The target was a protein known as Orphan protein.

Target sequence: MRAWLAASLLLLLSGQVTAHQLKAAMTTVLINERTGNLELMHRFYLHDTEHAVETLIGGHADLFKHAKDRAEFAKYVNRKVALQLADKTPLKLSLVGQEVDGKFFWVYQETQIPADFSALRMQHGALRDVWADQVNMVNFEGKGKVKTLHFDGEDNWLTVHFDK

Starting nanobody (VHH), numbered sequentially along the chain: EVQLVESGGGLVQTGDSLRLSCAASGSTLTPSLTAWFRQAPGKQRELVARVFLGGLTNYADFAKVRFTISRDTAKQTVYLQMSSLRPEDTAVYYCAVRVNSKTYWGQGTQVTVSS

A model of the two together, with the target as the first chain:
């Protein structure tokens, strides 16, 4: 009887650990100096996105079938992501579009690359108002070495510094 | 390593159509972004059209009506169908793909539209 209870408890704990590993998102910020565009590509788990639409925005969500639900999540992401110059001058991010691909939901934003910068300030709050343990990883590419920010806990504005 | 080979450029007259192809090799991964850019003499390289990982397309304003981007995932090829060509479409057209956080560019194919 004790061996069966312990085995059942271990299975439940393993399931919880696996579920917590899914509370992550990835963003690539491509600094494309050849075209003058700064592009943001956000990847969310589709399951997390559907929950967020149902919880924060209301209604029943089906992101695979309903373009309205996809658009609502993309608008939410657009409100939760911001970029600034080091002096806090905002960069206006334009929403390019959104799509489902497999188990992921993608949101795309872009802006013009600012002239002469060595740092950017970023805010990335998407899904962090839904899950306290959500981690948003952001990779900055195309301006020297790849730089990474991790948004978790109470993080609000973080700064990335580029070598040149 | 990913290699891109563009084809289908050439000399055409105003009003003609062309279909550009970009064949990718060296990776089995679906690109997160595939795009066509163009560069006219004395101008900066500009986006023409792009297709994202899941098939979402996006076009520059000048291309929205006259150009169509499409992807054949089985052949690892992306196409640009250009219709109603004008002299201002004269440019070198470049294919670009993004795989594993790296962007690869083709060599370019010349499109020349005469009046």
């Amino acid at each position: 009887m004790r061996a069966w209870l312990a085995a059942s408890l271990l299975l439940l704990l393993s399931g919880q650990v696996t579920a917590h590993q899914l509370k992550a998102a990835m963003t690539t910020v491509l600094i494309n100096e050849r075209t003058g565009n700064l592009e943001l590509m956000h990847r969310f788990y589709l399951h997390d996105t559907e929950h967020a639409v149902e919880t924060l925005i209301g209604g029943h969500a089906d992101l695979f079938k309903h373009a309205k639900d996809r658009a609502e999540f993309a608008k939410y992401v657009n409100r939760k992501v911001a970029l600034q110059l080091a002096d806090k001058t905002p960069l206006k991010l334009s929403l390019v579009g959104q799509e489902v691909d497999g188990k992921f939901f993608w949101v795309y934003q872009e802006t013009q690359i600012p002239a002469d910068f060595s740092a950017l300030r970023m805010q990335h709050g998407a899904l962090r108002d839904v899950w306290a343990d959500q981690v948003n990883m952001v990779n900055f590419e195309g301006k020297g070495k790849v730089k990474t920010l991790h948004f978790d806990g109470e993080d609000n504005w973080l700064t990335v510094h580029f070598d040149k | 390593e990913v290699q891109l080979v563009e084809s289908g450029g050439g000399l055409v007259q105003t009003g003609d159509s062309l279909r550009l192809s970009c064949a990718a090799s060296g990776s089995t991964l679906t690109p997160s972004l595939t795009a066509w850019f163009r560069q006219a003499p004395g101008k900066q390289r500009e986006l023409v059209a792009r297709v994202f990982l899941g098939g979402l397309t996006n076009y520059a304003d000048f291309a929205k009506v006259r150009f169509t981007i499409s992807r054949d995932t089985a052949k690892q090829t992306v196409y640009l169908q250009m219709s109603s060509l004008r002299p201002e479409d004269t440019a070198v057209y470049y294919c670009a793909v993004r795989v594993n956080s790296k962007t690869y560019w083709g060599q370019g194919t010349q499109v020349t539209v005469s009046s």

All structures and binding effects described here were predicted by computation, and none was measured in a laboratory.

## F52K in CDR2

The first variant replaced the binder's Phe52 with lysine. The starting design could not be placed reliably on the target, so the phenylalanine had no assignable partners. F52K likely made a poorer binder than the running best. Its placement was also uncertain, leaving no contacts to explain why exchanging an aromatic ring for a flexible cation should hurt.

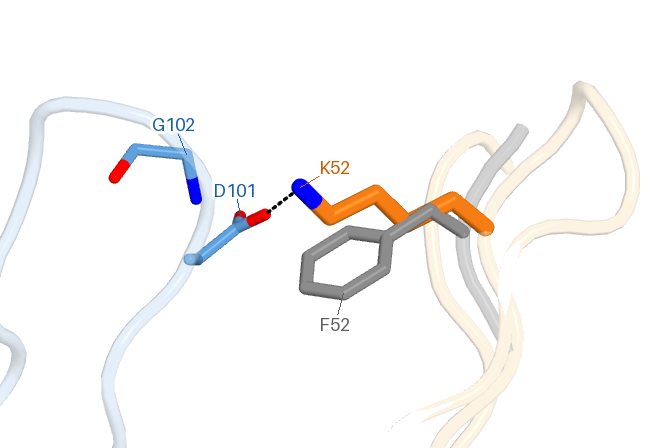
F52K near the target's Asp101 and Gly102, with the old binder laid onto the new pose (old side chain gray, new one orange, target residues blue). Each close-up shows one of several predicted models, with close polar atoms joined by dashes; a bond that most other predictions lack is treated as absent in the text.

## L56Y in CDR2

The binder's Leu56, likewise without defined partners, became a larger, aromatic tyrosine. Following L56Y, the complex showed impaired predicted binding. No dependable binding mode emerged to suggest a cause, and the starting design remained the running best.

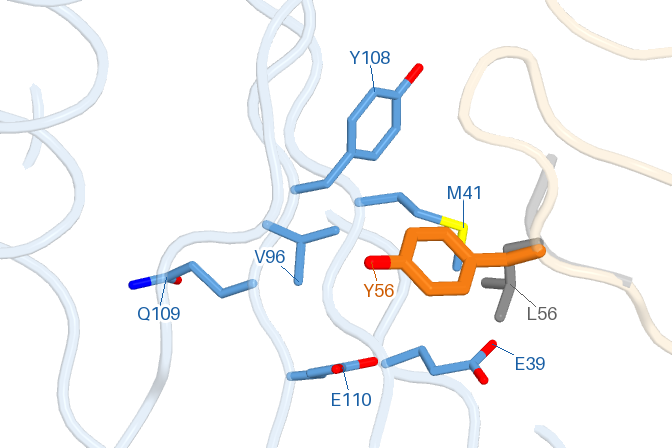
L56Y among target residues including Met41, Val96 and Tyr108, with the old binder laid onto the new pose.

## R98K in CDR3

R98K kept the positive charge of the binder's Arg98, whose contacts were still unknown, but replaced its flat guanidinium group with an amine. The edit gave a predicted affinity that was compromised. Once more the complex was too uncertain to interpret, and arginine was retained.

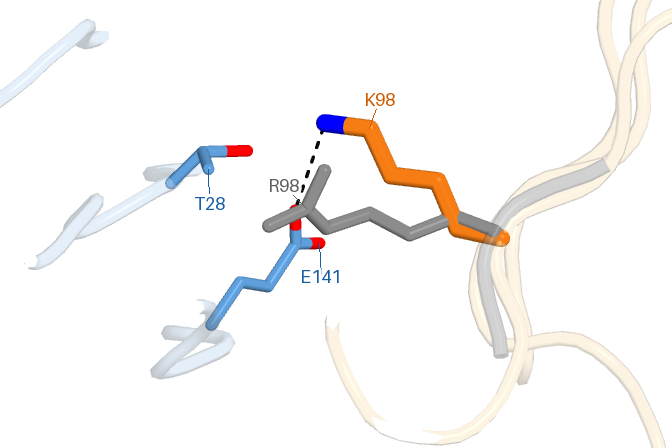
R98K beside the target's Thr28 and Glu141, with the old binder laid onto the new pose.

## L53I in CDR2

The binder's Leu53, which had no established contacts, was exchanged for its isomer isoleucine. The variant's modelled grip on the target was far tighter than before, and it became the running best.

The binder now took up a well-defined position, with Ile53 resting against the target's Asp101 and Trp106. Isoleucine branches next to the backbone, so it may have restrained the loop in a suitable shape while offering a hydrophobic surface to the tryptophan ring.

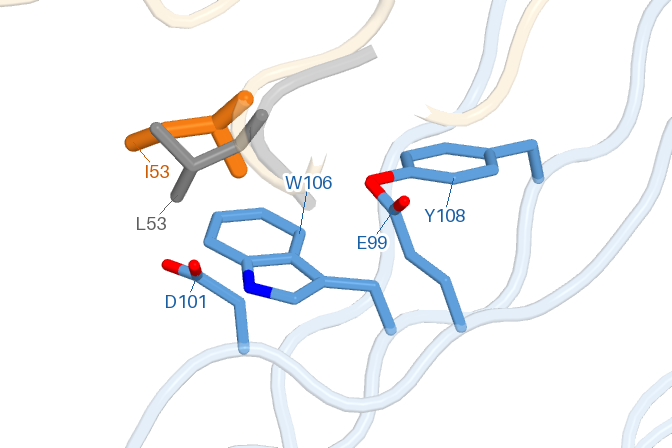
L53I with the target's Glu99, Asp101, Trp106 and Tyr108.

## G54R in CDR2

Arginine was substituted for the binder's Gly54, which made a backbone hydrogen bond to the target's Glu99. G54R likely produced a much poorer binder than the running best.

Arg54 kept that bond, lay against Glu99 and Asp101, and formed a salt bridge with the latter. However, the binder's Gly55 lost its own backbone hydrogen bond to Glu99, and Leu56 no longer packed against that residue. Adding a side chain probably distorted the loop, at a cost the new charge pair could not repay.

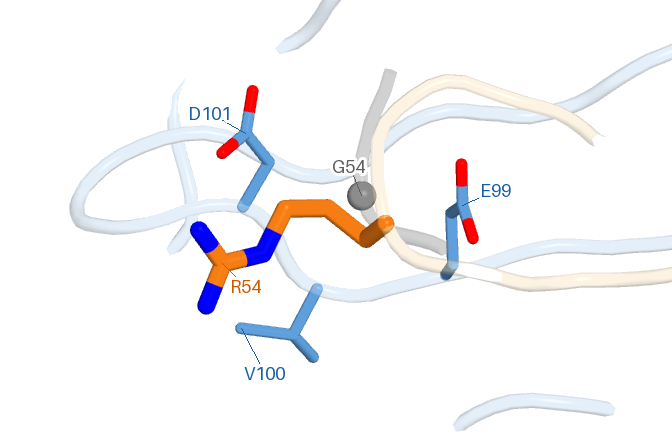
G54R with the target's Glu99, Val100 and Asp101.

## F52L in CDR2

In the running best, the binder's Phe52 lay against the target's Val96 and Tyr108. After its replacement by leucine, the complex showed severely impaired predicted binding, and the binder could no longer be positioned with confidence. Hydrophobicity alone was apparently insufficient: this patch seemed to need the reach and flat face of a ring, which lysine had also lacked.

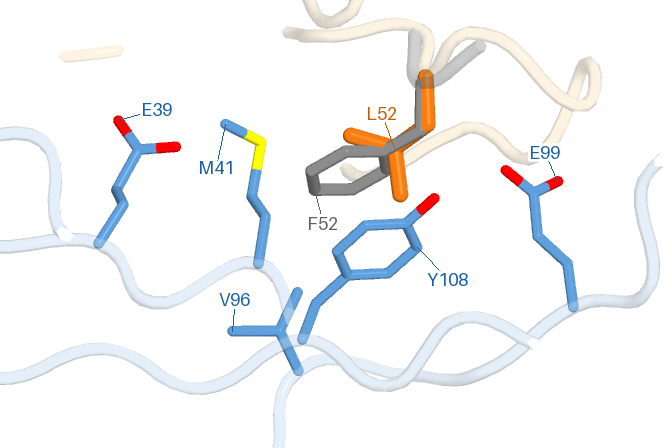
F52L near the target's Met41, Val96 and Tyr108, with the variant laid onto the earlier design's pose.

## G54P in CDR2

This variant put proline in place of the binder's Gly54, the residue hydrogen-bonded through its backbone to the target's Glu99. The computed affinity was heavily compromised, and no reliable placement remained. Proline has no amide hydrogen to donate and sharply restricts backbone angles, either of which could have disrupted a loop shaped around glycine.

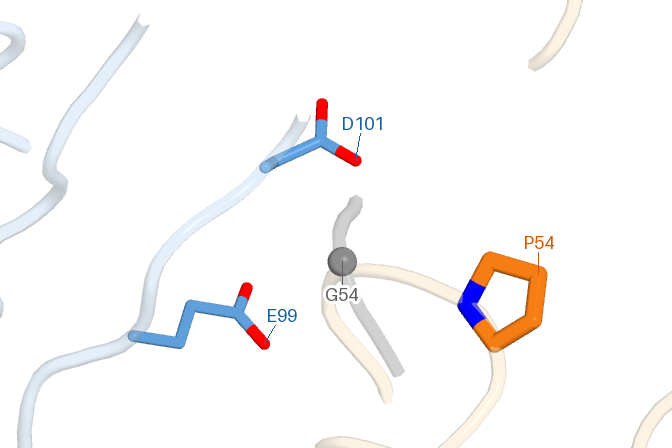
G54P near the target's Glu99 and Asp101, with the variant laid onto the earlier design's pose.

## R50T in CDR2

R50T shortened and neutralized the binder's Arg50, which formed salt bridges with the target's Glu39 and Glu110 and leaned on Val96. The variant's predicted grip was far looser than before, and its binding mode became uncertain. Threonine could neither reach as far nor balance the two carboxylates, so the edit probably removed an electrostatic anchor.

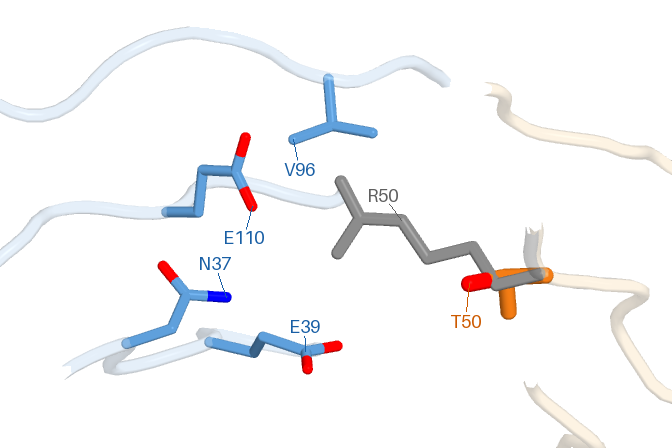
R50T near the target's Glu39, Val96 and Glu110, with the variant laid onto the earlier design's pose.

## L56V in CDR2

The binder's Leu56 covered the target's Gly97, Gln98, Glu99 and Tyr108, and its backbone hydrogen-bonded to Glu99. With valine in its place, the binder was likely much poorer than the running best.

The variant lacked a trustworthy position on the target. Valine, shorter and branched nearer the backbone, may have failed to fill the site. Since the larger tyrosine had also fared worse, albeit in the starting design, the preference seemed to be for leucine's particular size and shape.

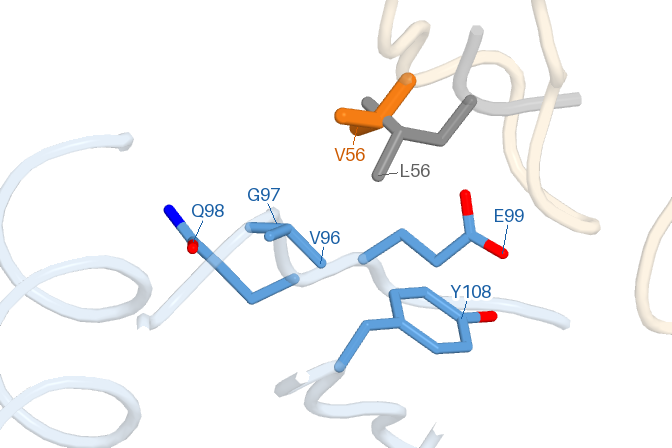
L56V with the target's Val96, Gly97, Gln98, Glu99 and Tyr108.

## S32E in CDR1

The binder's Ser32, which made no persistent contact with the target, was changed to glutamate. Following S32E, the complex showed improved predicted binding, and the edit joined L53I in the running best.

Glu32 only grazed the target's Met41 and Trp106. Its longer side chain may have extended the edge of the interface, but such light contact, with no salt bridge, did not fully explain the gain.

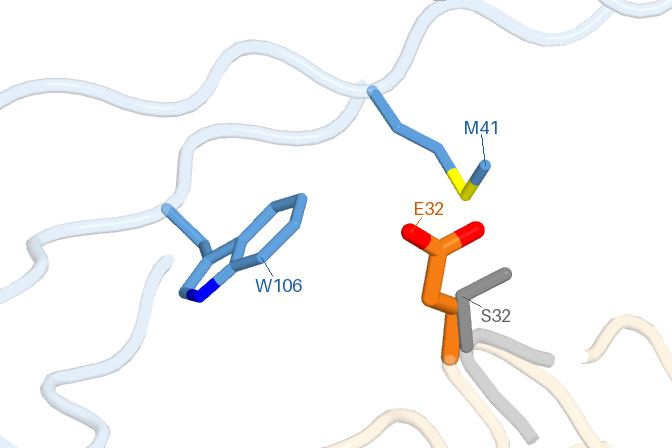
S32E with the target's Met41 and Trp106.

## G54D in CDR2

Aspartate was next tried at the binder's Gly54, whose contact was the backbone hydrogen bond to the target's Glu99. Introduced into the binder, G54D gave a predicted affinity that was greatly compromised.

The complex lost its defined arrangement. Repulsion from the target's Glu99 and Asp101 may have contributed, but arginine and proline had also been very costly. The simplest inference was that the loop needed glycine's small size and backbone freedom.

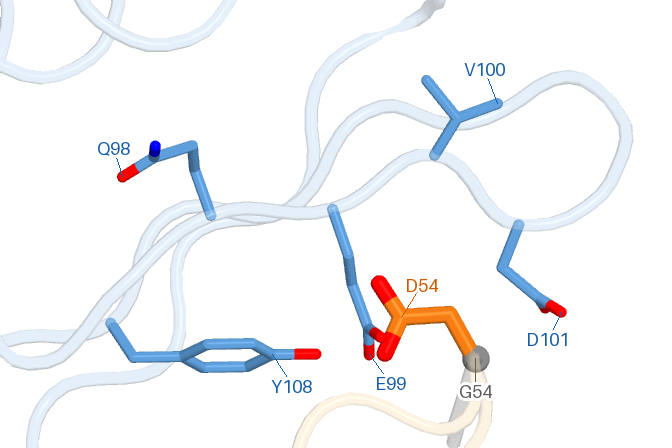
G54D near the target's Glu99, Asp101 and Tyr108, with the variant laid onto the earlier design's pose.

## I53L in CDR2

I53L restored the original leucine, now alongside Glu32, at the position where the binder's Ile53 met the target's Asp101 and Trp106. The variant's computed grip was much looser than before.

Leu53 touched the same two residues, but farther away the binder's Gln44 lost contact with the target's Thr35, and Arg50 with Val96. This suggested that isoleucine mattered through how it seated the whole binder, more than through which neighbors it touched.

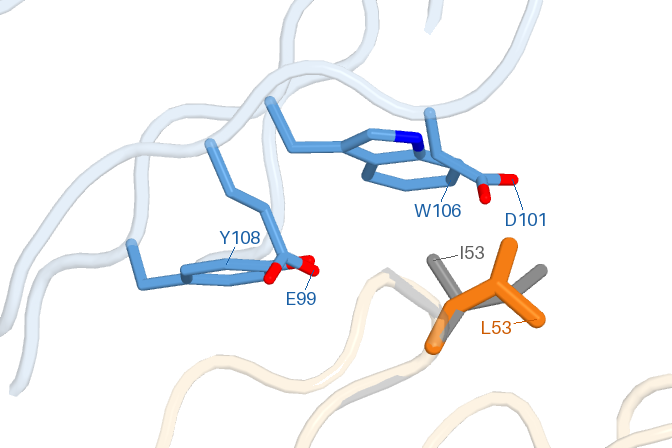
I53L with the target's Glu99, Asp101, Trp106 and Tyr108.

## E32Y in CDR1

Tyrosine replaced the binder's Glu32, which brushed the target's Met41 and Trp106. E32Y likely gave a far poorer binder than the running best.

Despite those hydrophobic neighbors, Tyr32 found no lasting partner. The binder's Gln44 and Arg45 also came away from the target's Thr35, and Arg50 from Val96. The rigid ring may have shifted the binder where a flexible glutamate could be accommodated.

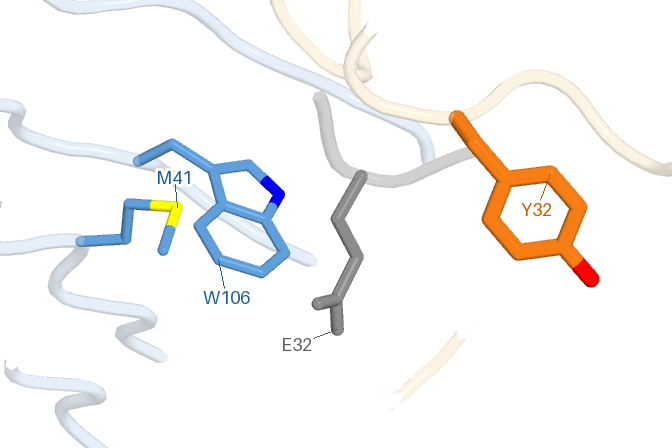
E32Y with the target's Met41 and Trp106.

## R98Y in CDR3

The binder's Arg98 lay against the target's Leu30 and Met41 and formed a salt bridge with Glu141. After its replacement by tyrosine, the complex showed improved predicted binding, and this variant became the running best.

Tyr98 gave up the salt bridge but packed against Thr28, Leu30, Met41 and Glu141. The binder's Glu32 also settled onto the target's Trp106, and Phe52 reached Met41. A broad ring probably suited this largely nonpolar patch better than a charged chain, consistent with lysine's earlier showing.

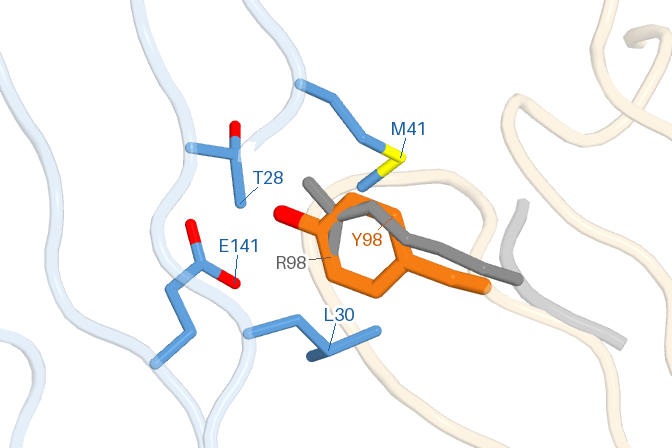
R98Y with the target's Thr28, Leu30, Met41 and Glu141.

## T103E in CDR3

The binder's Thr103, in only marginal contact with the target's Leu30, was changed to glutamate. T103E gave a modelled affinity that was compromised, and it was not carried forward.

Glu103 formed a salt bridge with the target's Arg34, while the binder's Phe37 gained contact with Arg34 and Ser101 hydrogen-bonded to Glu141. In exchange, the binder's Glu32 lost its packing against the target's Trp106, as did Gln44 and Arg45 against Thr35. The new charge pair may have drawn the binder out of a better overall fit.

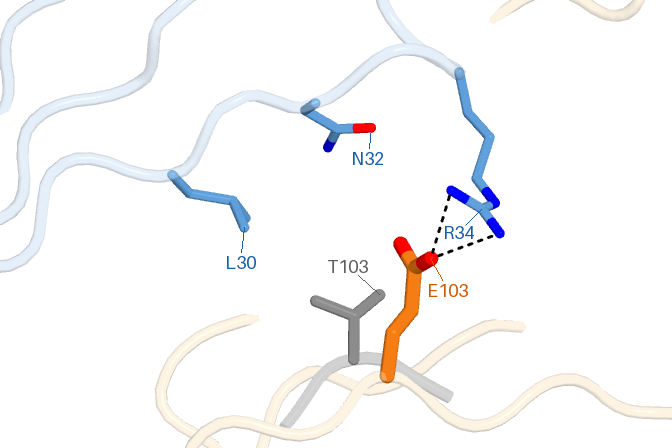
T103E with the target's Leu30, Asn32 and Arg34.

## What the predictions favored

The best design combined L53I, S32E and R98Y. It had a confidently modelled interface and was predicted to bind far better than the starting nanobody.

Final sequence: EVQLVESGGGLVQTGDSLRLSCAASGSTLTPELTAWFRQAPGKQRELVARVFIGGLTNYADFAKVRFTISRDTAKQTVYLQMSSLRPEDTAVYYCAVYVNSKTYWGQGTQVTVSS

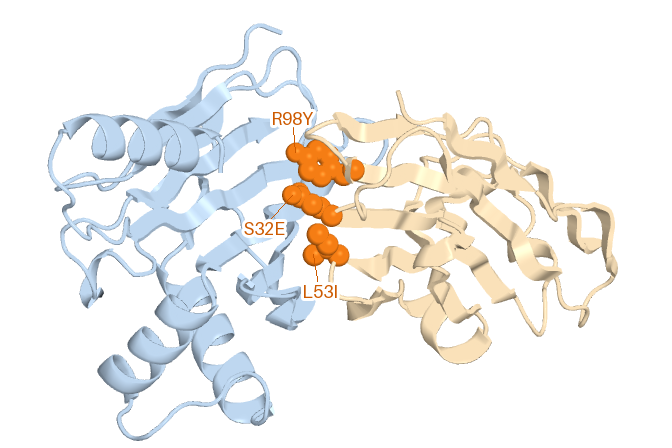
The whole final complex, with the target pale blue, the binder pale orange and side chains that differ from the start as orange spheres.

The predictions favored an interface built around CDR2. The binder's position 50 called for a long cation between the target's Glu39 and Glu110, and position 52 for an aromatic ring over Met41, Val96 and Tyr108. Isoleucine was preferred at 53, against Asp101 and Trp106, glycine at 54, and leucine at 56, against Gly97, Glu99 and Tyr108. Together, the backbones of binder residues 54 to 56 held the target's Glu99 through hydrogen bonds.

Around this core, the models favored tyrosine at binder position 98, over the target's Leu30 and Met41, and glutamate at 32, beside Trp106. The binder's framework residues Phe37, Gln44, Arg45 and Trp105 met the target loop bearing Arg34 and Thr35, although none was varied.

The predictions argued against side chains at 54, trimming residues 50, 52 or 56, and a bulky ring at 32. They also disfavored salt bridges gained at the expense of existing packing and backbone hydrogen bonds, because on this target a close overall fit appeared to count for more than an extra charge pair.